# Fitting a minibinder to a plasmid stabilization protein

The starting design is a 93-residue minibinder that lays its second helix across the helices of a bacterial plasmid stabilization protein, reaching a strand near the target's N-terminus. Every structure and binding effect described here is computed, not measured.

The target's sequence is MTIKPDKTFLKRAKKLLKRNPVLREVYKNLYGKLSSDPFDSTLHTHALTGDLRGKYACSLTYELRIIFKLSDDTIHLLDIGTHDEVY

The binder starts as SEEVEEAEESLGEEGRRELIEDAAFQLYMFGIQANVRKKRGKPVTLEEIREFARELKRKFSRRILRRAVEEAKRALKGEGAEDEIAELERLLN

In silico complex, binder last:
């Protein structure tokens, strides 16, 4: 699947990876998994509800989440951060 | 293009560096996707590369993009996207 990050995701991801270079490898591995299967069990992907209905969350790390939506063969990356930052 | 250049000049050194970092990160993200798609047997097409280049040119001046490509190439060294980044460099120059 094609991955298209939006403006919010790009801003926050850039900041996180600049502050924490060890996350770069974790992020590259996640990117491969998302592109292959966004519902891979190791991503811990789940559907969101309420105001976030129609979107998904997956785990980058124990503490960090990525919010995305699916459209055709495209994964739109919407946000990244801790539980409190993205929910 | 002139409007983008004027806006960039008004930002000062720190603002221009931020733009370079923004563009470089977008190139980095594209390079990672290009490698992943290549490994899955569905490489990014020339038209996808051209459309991405057009998007970058709408957002950033040529001067910013030249600096951003240099940074992205360093960040993508050994990541299997060299051909795609080289094509982008040619299109953005």
């Amino acid at each position: 699947m094609t991955i298209k990050p939006d403006k919010t995701f790009l801003k926050r991801a850039k900041k996180l990876l600049k502050r924490n270079p060890v996350l770069r490898e974790v992020y590259k591995n996640l990117y491969g998994k998302l592109s292959s299967d966004p519902f891979d069990s190791t991503l811990h992907t789940h559907a969101l509800t309420g105001d976030l209905r129609g979107k998904y969350a997956c785990s980058l790390t124990y503490e960090l989440r990525i919010i995305f939506k699916l459209s055709d063969d495209t994964i739109h990356l919407l946000d990244i951060g801790t539980h409190d930052e993205v929910y | 293009s002139e409007e983008v250049e004027e806006a960039e000049e008004s930002l000062g050194e720190e603002g221009r560096r931020e733009l370079i970092e923004d563009a470089a990160f977008q190139l980095y993200m594209f390079g990672i996707q290009a490698n992943v798609r290549k490994k899955r047997g569905k490489p990014v097409t020339l038209e996808e590369i051209r459309e991405f280049a057009r998007e970058l040119k709408r957002k950033f001046s040529r001067r910013i993009l030249r600096r951003a490509v240099e940074e992205a190439k360093r960040a993508l060294k050994g990541e299997g996207a060299e051909d795609e980044i080289a094509e982008l460099e040619r299109l953005l120059n």

The binder's Glu18, Glu21 and Glu79, along with Asp22, form salt bridges with target lysines. Its Phe25, Gln26, Met29 and Ile32 cover a largely nonpolar surface, while Gln33, Val36 and Arg40 continue the contact farther along the helix. Each step makes one mutation in the current lead, the best binder so far.

## Along the binding helix

Is the glutamine 33 to threonine variant predicted to bind more strongly? Gln33 hydrogen bonds to the backbone of target Ile3 and rests against target Tyr31. No, it appears to bind more weakly. No reliable pose emerges, but threonine may be too short to reach that backbone.

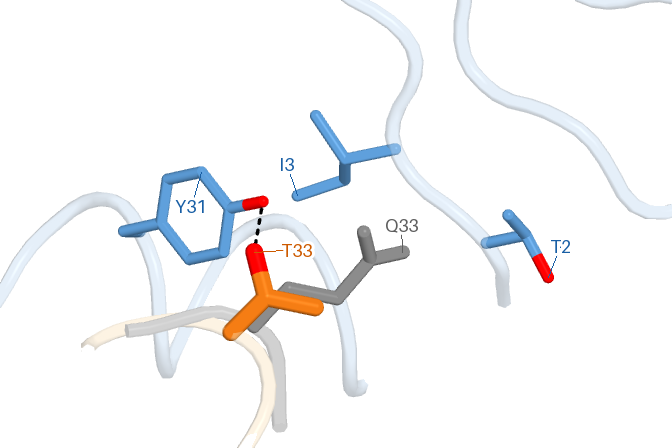
Glutamine 33 (gray, the old side chain) to threonine (orange, the new), with target Thr2, Ile3 and Tyr31 in blue. Throughout, dashed lines are the polar contacts of just the one model drawn; the text follows the consensus of the predictions, so the two can differ.

How is binding affected by glutamate 21 to glutamine, which alters the salt-bridge partner of target Lys18? Negatively, the prediction says. The variant's placement is uncertain, though losing the charge that attracts the lysine is a likely cost.

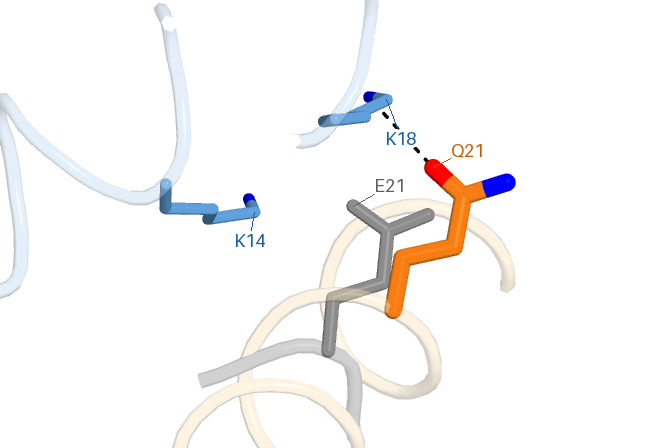
Glutamate 21 to glutamine, with target Lys14 and Lys18.

Binder Phe25 lies against target Leu10, Ala13, Lys14 and Leu17. Does phenylalanine 25 to aspartate give a tighter hold? Seemingly not; the modelled grip loosens. Its contacts are unresolved, but burying a charge among those leucines would probably be costly.

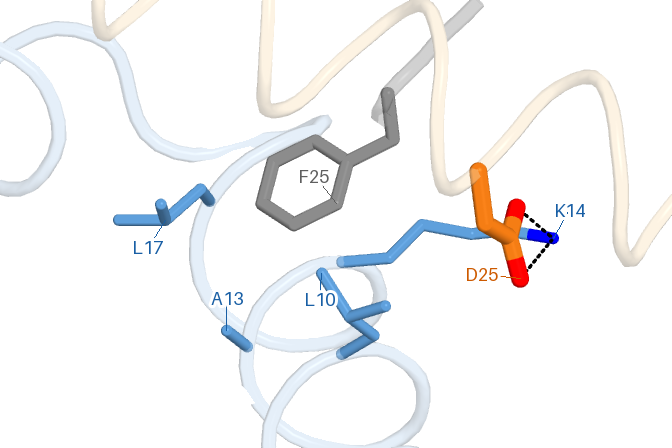
Phenylalanine 25 to aspartate, with target Leu10, Ala13, Lys14 and Leu17.

Will the target be bound less tightly after methionine 29 to arginine? Met29 touches target Pro5, Tyr27 and Tyr31. Yes, weaker binding is expected. With no dependable structure, we can only infer that a long, charged side chain fits poorly here.

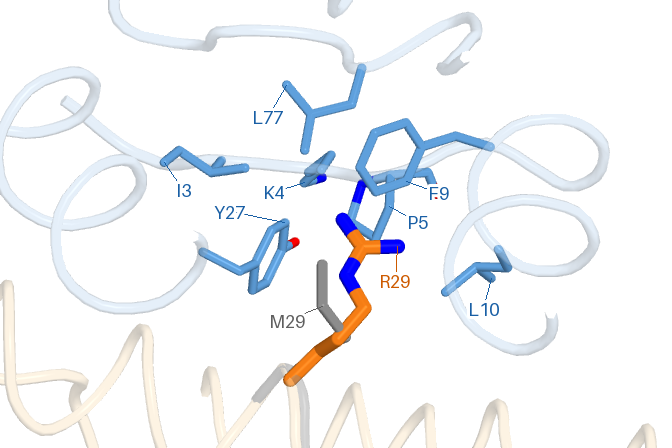
Methionine 29 to arginine, overlaid on the earlier design's pose near target Pro5, Phe9, Leu10 and Tyr27.

Glutamate 21 to arginine, at the salt bridge to target Lys18, leaves binding about equal: true or false? False; the variant is predicted to bind worse. Its pose is unclear, but both replacements remove the negative charge, suggesting that the lysine wants an acidic partner.

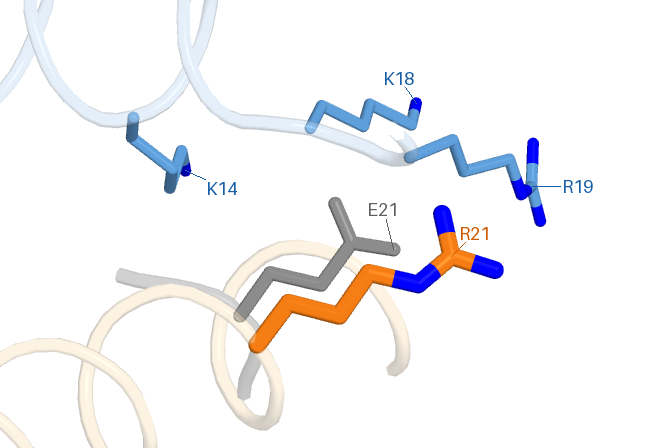
Glutamate 21 to arginine, with target Lys14, Lys18 and Arg19.

Does glutamine 33 to methionine, at the contact with target Ile3 and Tyr31, weaken or strengthen the association? It weakens it in the prediction. The geometry is unsettled, but methionine offers similar length without an amide, so the backbone hydrogen bond probably matters.

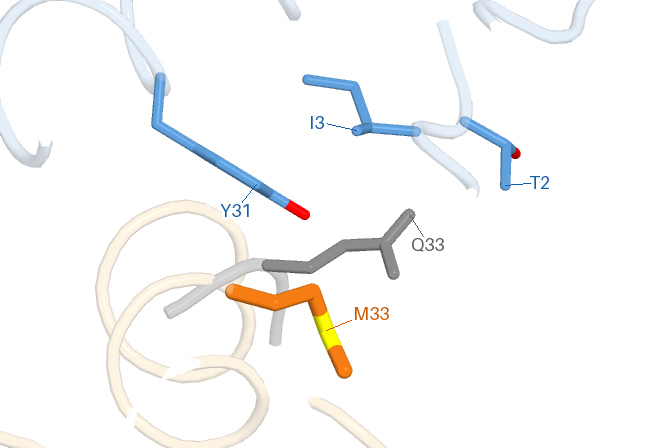
Glutamine 33 to methionine, with target Thr2, Ile3 and Tyr31.

## Around target Gly32 and Lys28

Binder Val36 sits against target Gly32. Is valine 36 to alanine predicted to strengthen binding? Yes, it appears to, and this variant becomes the current lead. Alanine only grazes the glycine. Since glycine has no side chain, a small residue opposite may let the helices settle together.

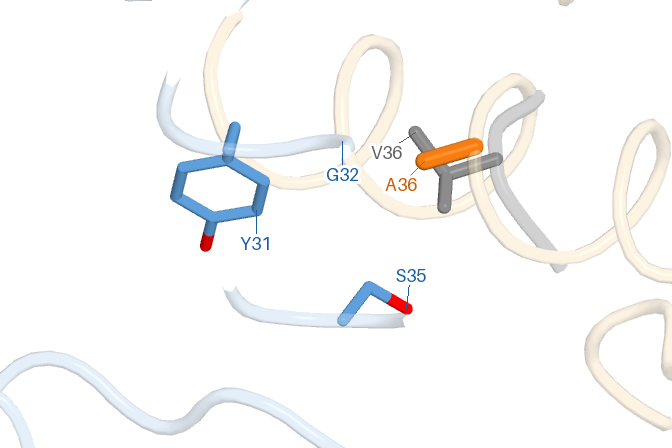
Valine 36 to alanine, with target Tyr31, Gly32 and Ser35.

What does glutamate 79 to glutamine do to binding? This loop residue leans on target Lys28 and forms a salt bridge with it, but also lies near the like-charged target Glu25. The computed effect is negative. Glutamine hydrogen bonds to Lys28, so the lost salt bridge apparently outweighs any relief from repulsion.

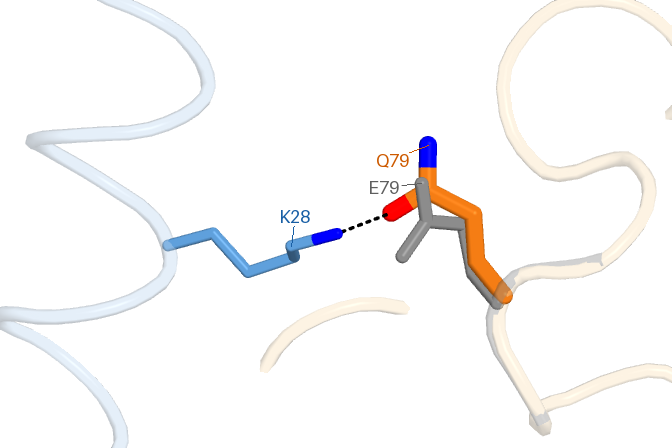
Glutamate 79 to glutamine, with target Lys28.

## The central face of the helix

Does phenylalanine 25 to tyrosine tighten the hold where the ring meets target Leu10, Ala13, Lys14 and Leu17? Seemingly not; the predicted grip loosens sharply. No trustworthy pose shows why, though the added hydroxyl may lack room.

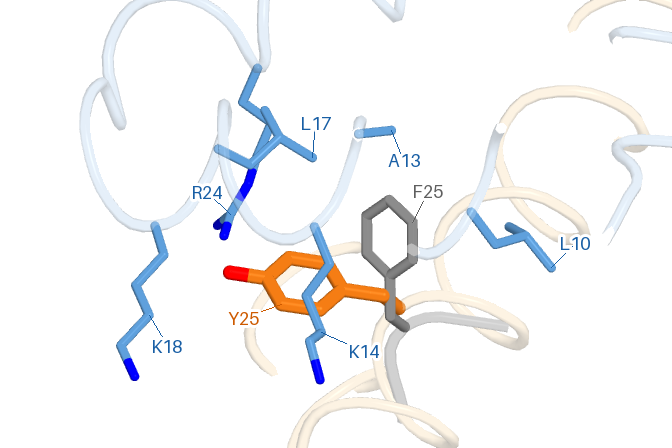
Phenylalanine 25 to tyrosine, with target Leu10, Ala13, Lys14, Leu17, Lys18 and Arg24.

Will binding be looser after alanine 36 to tyrosine, at the light contact with target Gly32? Yes, it is expected to be far looser. The variant cannot be placed reliably, but the order of alanine, valine and tyrosine suggests that bulk holds the helices apart.

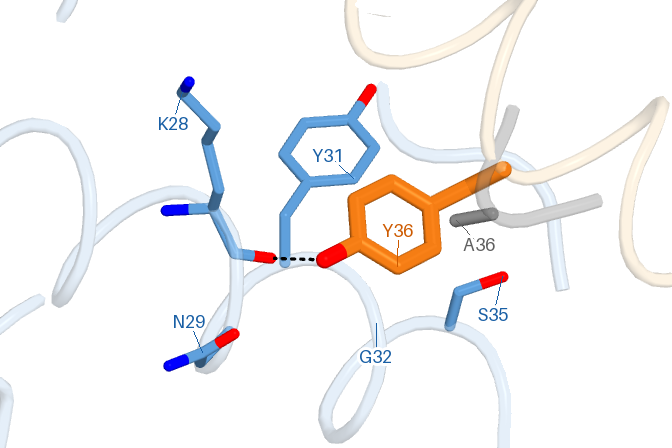
Alanine 36 to tyrosine, with target Lys28, Tyr31, Gly32 and Ser35.

Is it true that phenylalanine 25 to isoleucine, on the patch from target Leu10 to Leu17, leaves binding about equal? No, computed binding is far worse. The new contacts are unknown, but hydrophobicity alone seems insufficient, and branching near the backbone may fit badly.

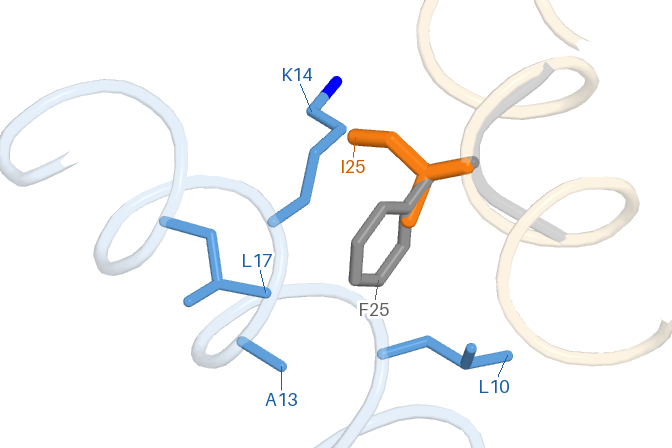
Phenylalanine 25 to isoleucine, overlaid on the earlier design's pose near target Leu10, Ala13, Lys14 and Leu17.

In the current lead, Gln33 touches target Ile3 and Tyr31 while keeping its backbone hydrogen bond. Does glutamine 33 to isoleucine weaken or strengthen the association? It greatly weakens the modelled association. No clear pose results, but isoleucine's side chain cannot make that bond, a plausible cause.

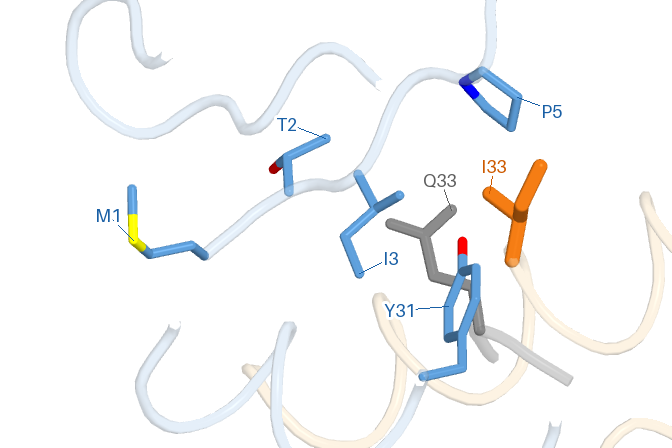
Glutamine 33 to isoleucine, with target Thr2, Ile3, Pro5 and Tyr31.

## Target Lys7 and the tyrosines

Lys59, on the binder's third helix, has no steady target contact. Is the lysine 59 to glutamate variant predicted to bind more strongly? Yes, and it becomes the current lead. Glu59 forms a salt bridge with target Lys7, which seems to outweigh binder Met29 losing contact with target Pro5 and Phe9.

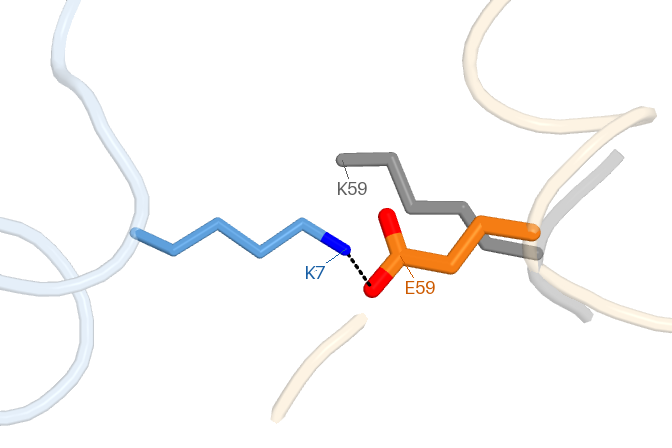
Lysine 59 to glutamate, with target Lys7.

How does binding respond to methionine 29 to asparagine, where Met29 now rests on target Tyr27 and Tyr31? Very positively, by prediction, making this the current lead. Asn29 still nestles against both tyrosines and also hydrogen bonds to them. A compact amide probably suits their hydroxyls better than methionine does.

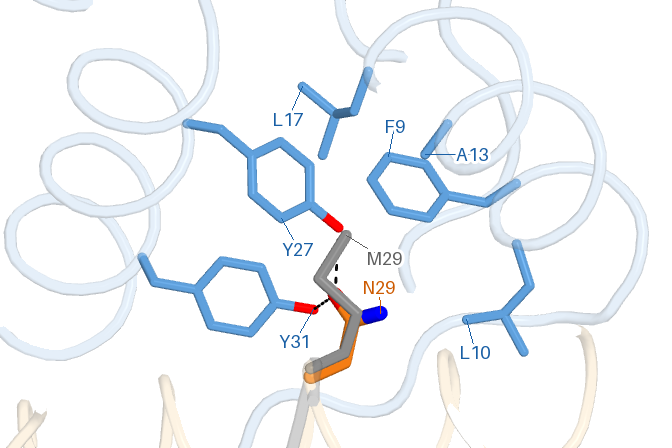
Methionine 29 to asparagine, with target Phe9, Leu10, Tyr27 and Tyr31.

## The target's strand and first helix

Does glutamine 33 to valine give a firmer hold, given that Gln33 bonds to the backbone of target Ile3 and touches Tyr31? Seemingly not; the computed grip slackens. Valine touches both residues but lacks the hydrogen bond, the likely problem with every replacement here. Binder Asn29 also loses its packing against target Tyr31, and binder Arg40 a hydrogen bond to target Ser35.

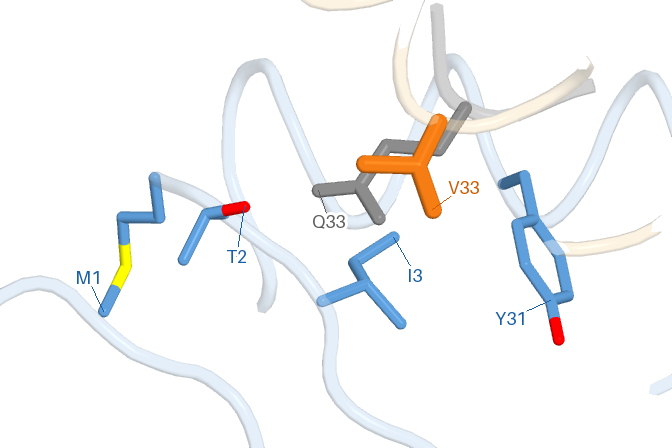
Glutamine 33 to valine, with target Met1, Thr2, Ile3 and Tyr31.

Will the target be held less tightly after phenylalanine 25 to asparagine takes the ring away from its Leu10, Ala13, Lys14 and Leu17? No, about equally tightly in the prediction, so Phe25 stays. Asn25 hydrogen bonds to the backbone of target Leu10 and touches Lys14, perhaps compensating for the ring.

Other contacts shift too. Binder Asp22 switches from target Lys14 to Lys7, and binder Glu21 loses its salt bridge. Binder Asn29 packs against target Leu10 instead of Tyr27, and binder Ala36 meets target Tyr31.

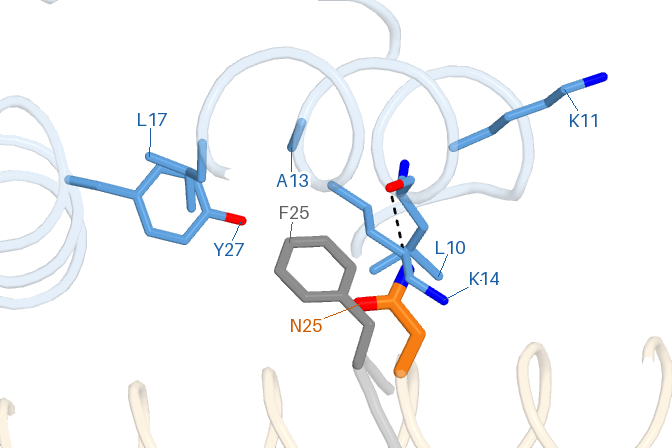
Phenylalanine 25 to asparagine, with target Leu10, Ala13, Lys14 and Leu17.

## Behind and within the contact face

Binder Ala23 makes no lasting target contact. Alanine 23 to leucine leaves binding about equal: true or false? True, as modelled, and the mutation is not kept. Leucine also stays off the target, and a new contact between binder Asn29 and target Leu10 brings no evident benefit.

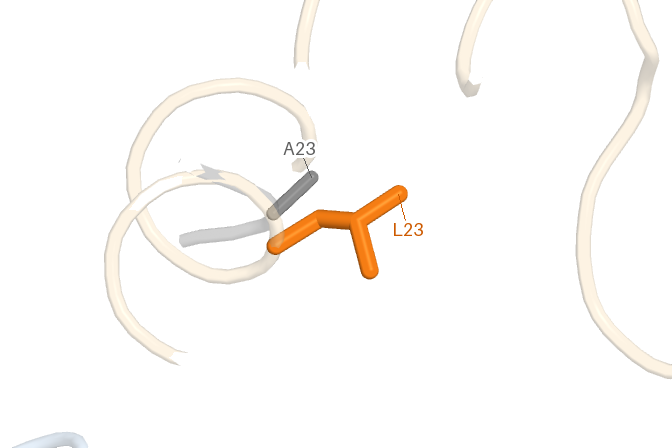
Alanine 23 to leucine, with no target residue close enough to draw.

Does leucine 56 to methionine, at a third-helix position without steady target contact, weaken or strengthen the association? It is predicted to do neither, so the current lead stands. Methionine does not engage the target either, which probably explains the indifference.

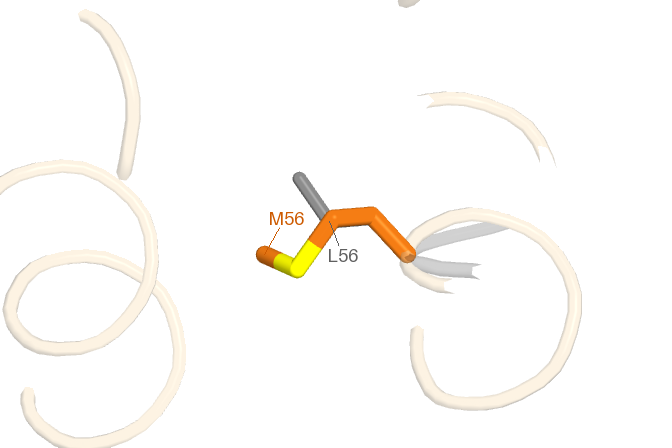
Leucine 56 to methionine, with no target residue within drawing range.

Is asparagine 29 to tryptophan, replacing the hydrogen-bonding partner of target Tyr27 and Tyr31, predicted to strengthen binding? No, binding appears far weaker. Tryptophan touches both tyrosines but hydrogen bonds to neither. Its bulk may also shift the binder, whose Arg40 loses a bond to the backbone of target Ser35 and whose Glu79 stops packing against target Lys28.

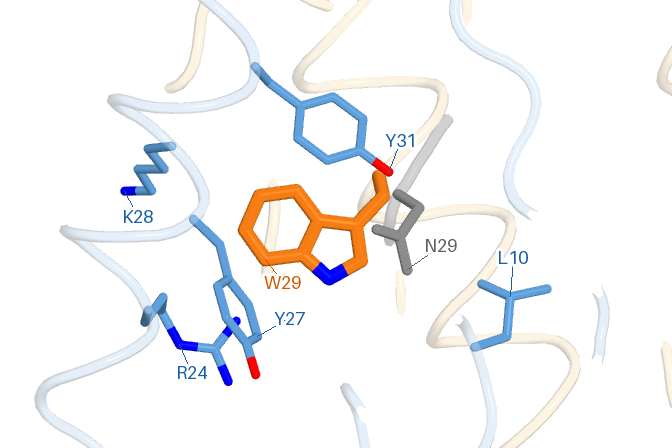
Asparagine 29 to tryptophan, with target Leu10, Arg24, Tyr27, Lys28 and Tyr31.

## The whole interface

The best design carries valine 36 to alanine, lysine 59 to glutamate and methionine 29 to asparagine. It is predicted to bind far better than the start, with a confidently modelled interface.

Its sequence is SEEVEEAEESLGEEGRRELIEDAAFQLYNFGIQANARKKRGKPVTLEEIREFARELKREFSRRILRRAVEEAKRALKGEGAEDEIAELERLLN

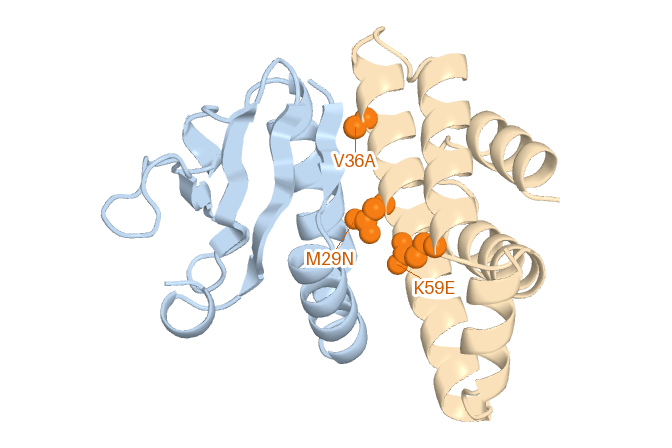
The final complex, with the target pale blue, the binder pale orange and side chains that differ from the start as orange spheres.

The predictions favor acidic binder residues opposite the target's lysines: Glu21 for Lys18, Glu59 for Lys7 and Glu79 for Lys28. Binder Glu18 and Asp22 likewise pair with target Lys14, while binder Arg37 and Glu48 hydrogen bond to target Thr2 and binder Arg40 to target Ser35, though no step tests these.

At the center, the predictions favor well-placed amides on the binder, with Asn29 meeting the target's tyrosines and Gln33 reaching the backbone of its Ile3. Binder position 36 does best small, and position 25 suits phenylalanine, with asparagine comparable in the best design. They argue against removing the charge at 21 or 79, adding bulk at 29 or 36, giving up the amide at 33, or placing aspartate, tyrosine or isoleucine at 25.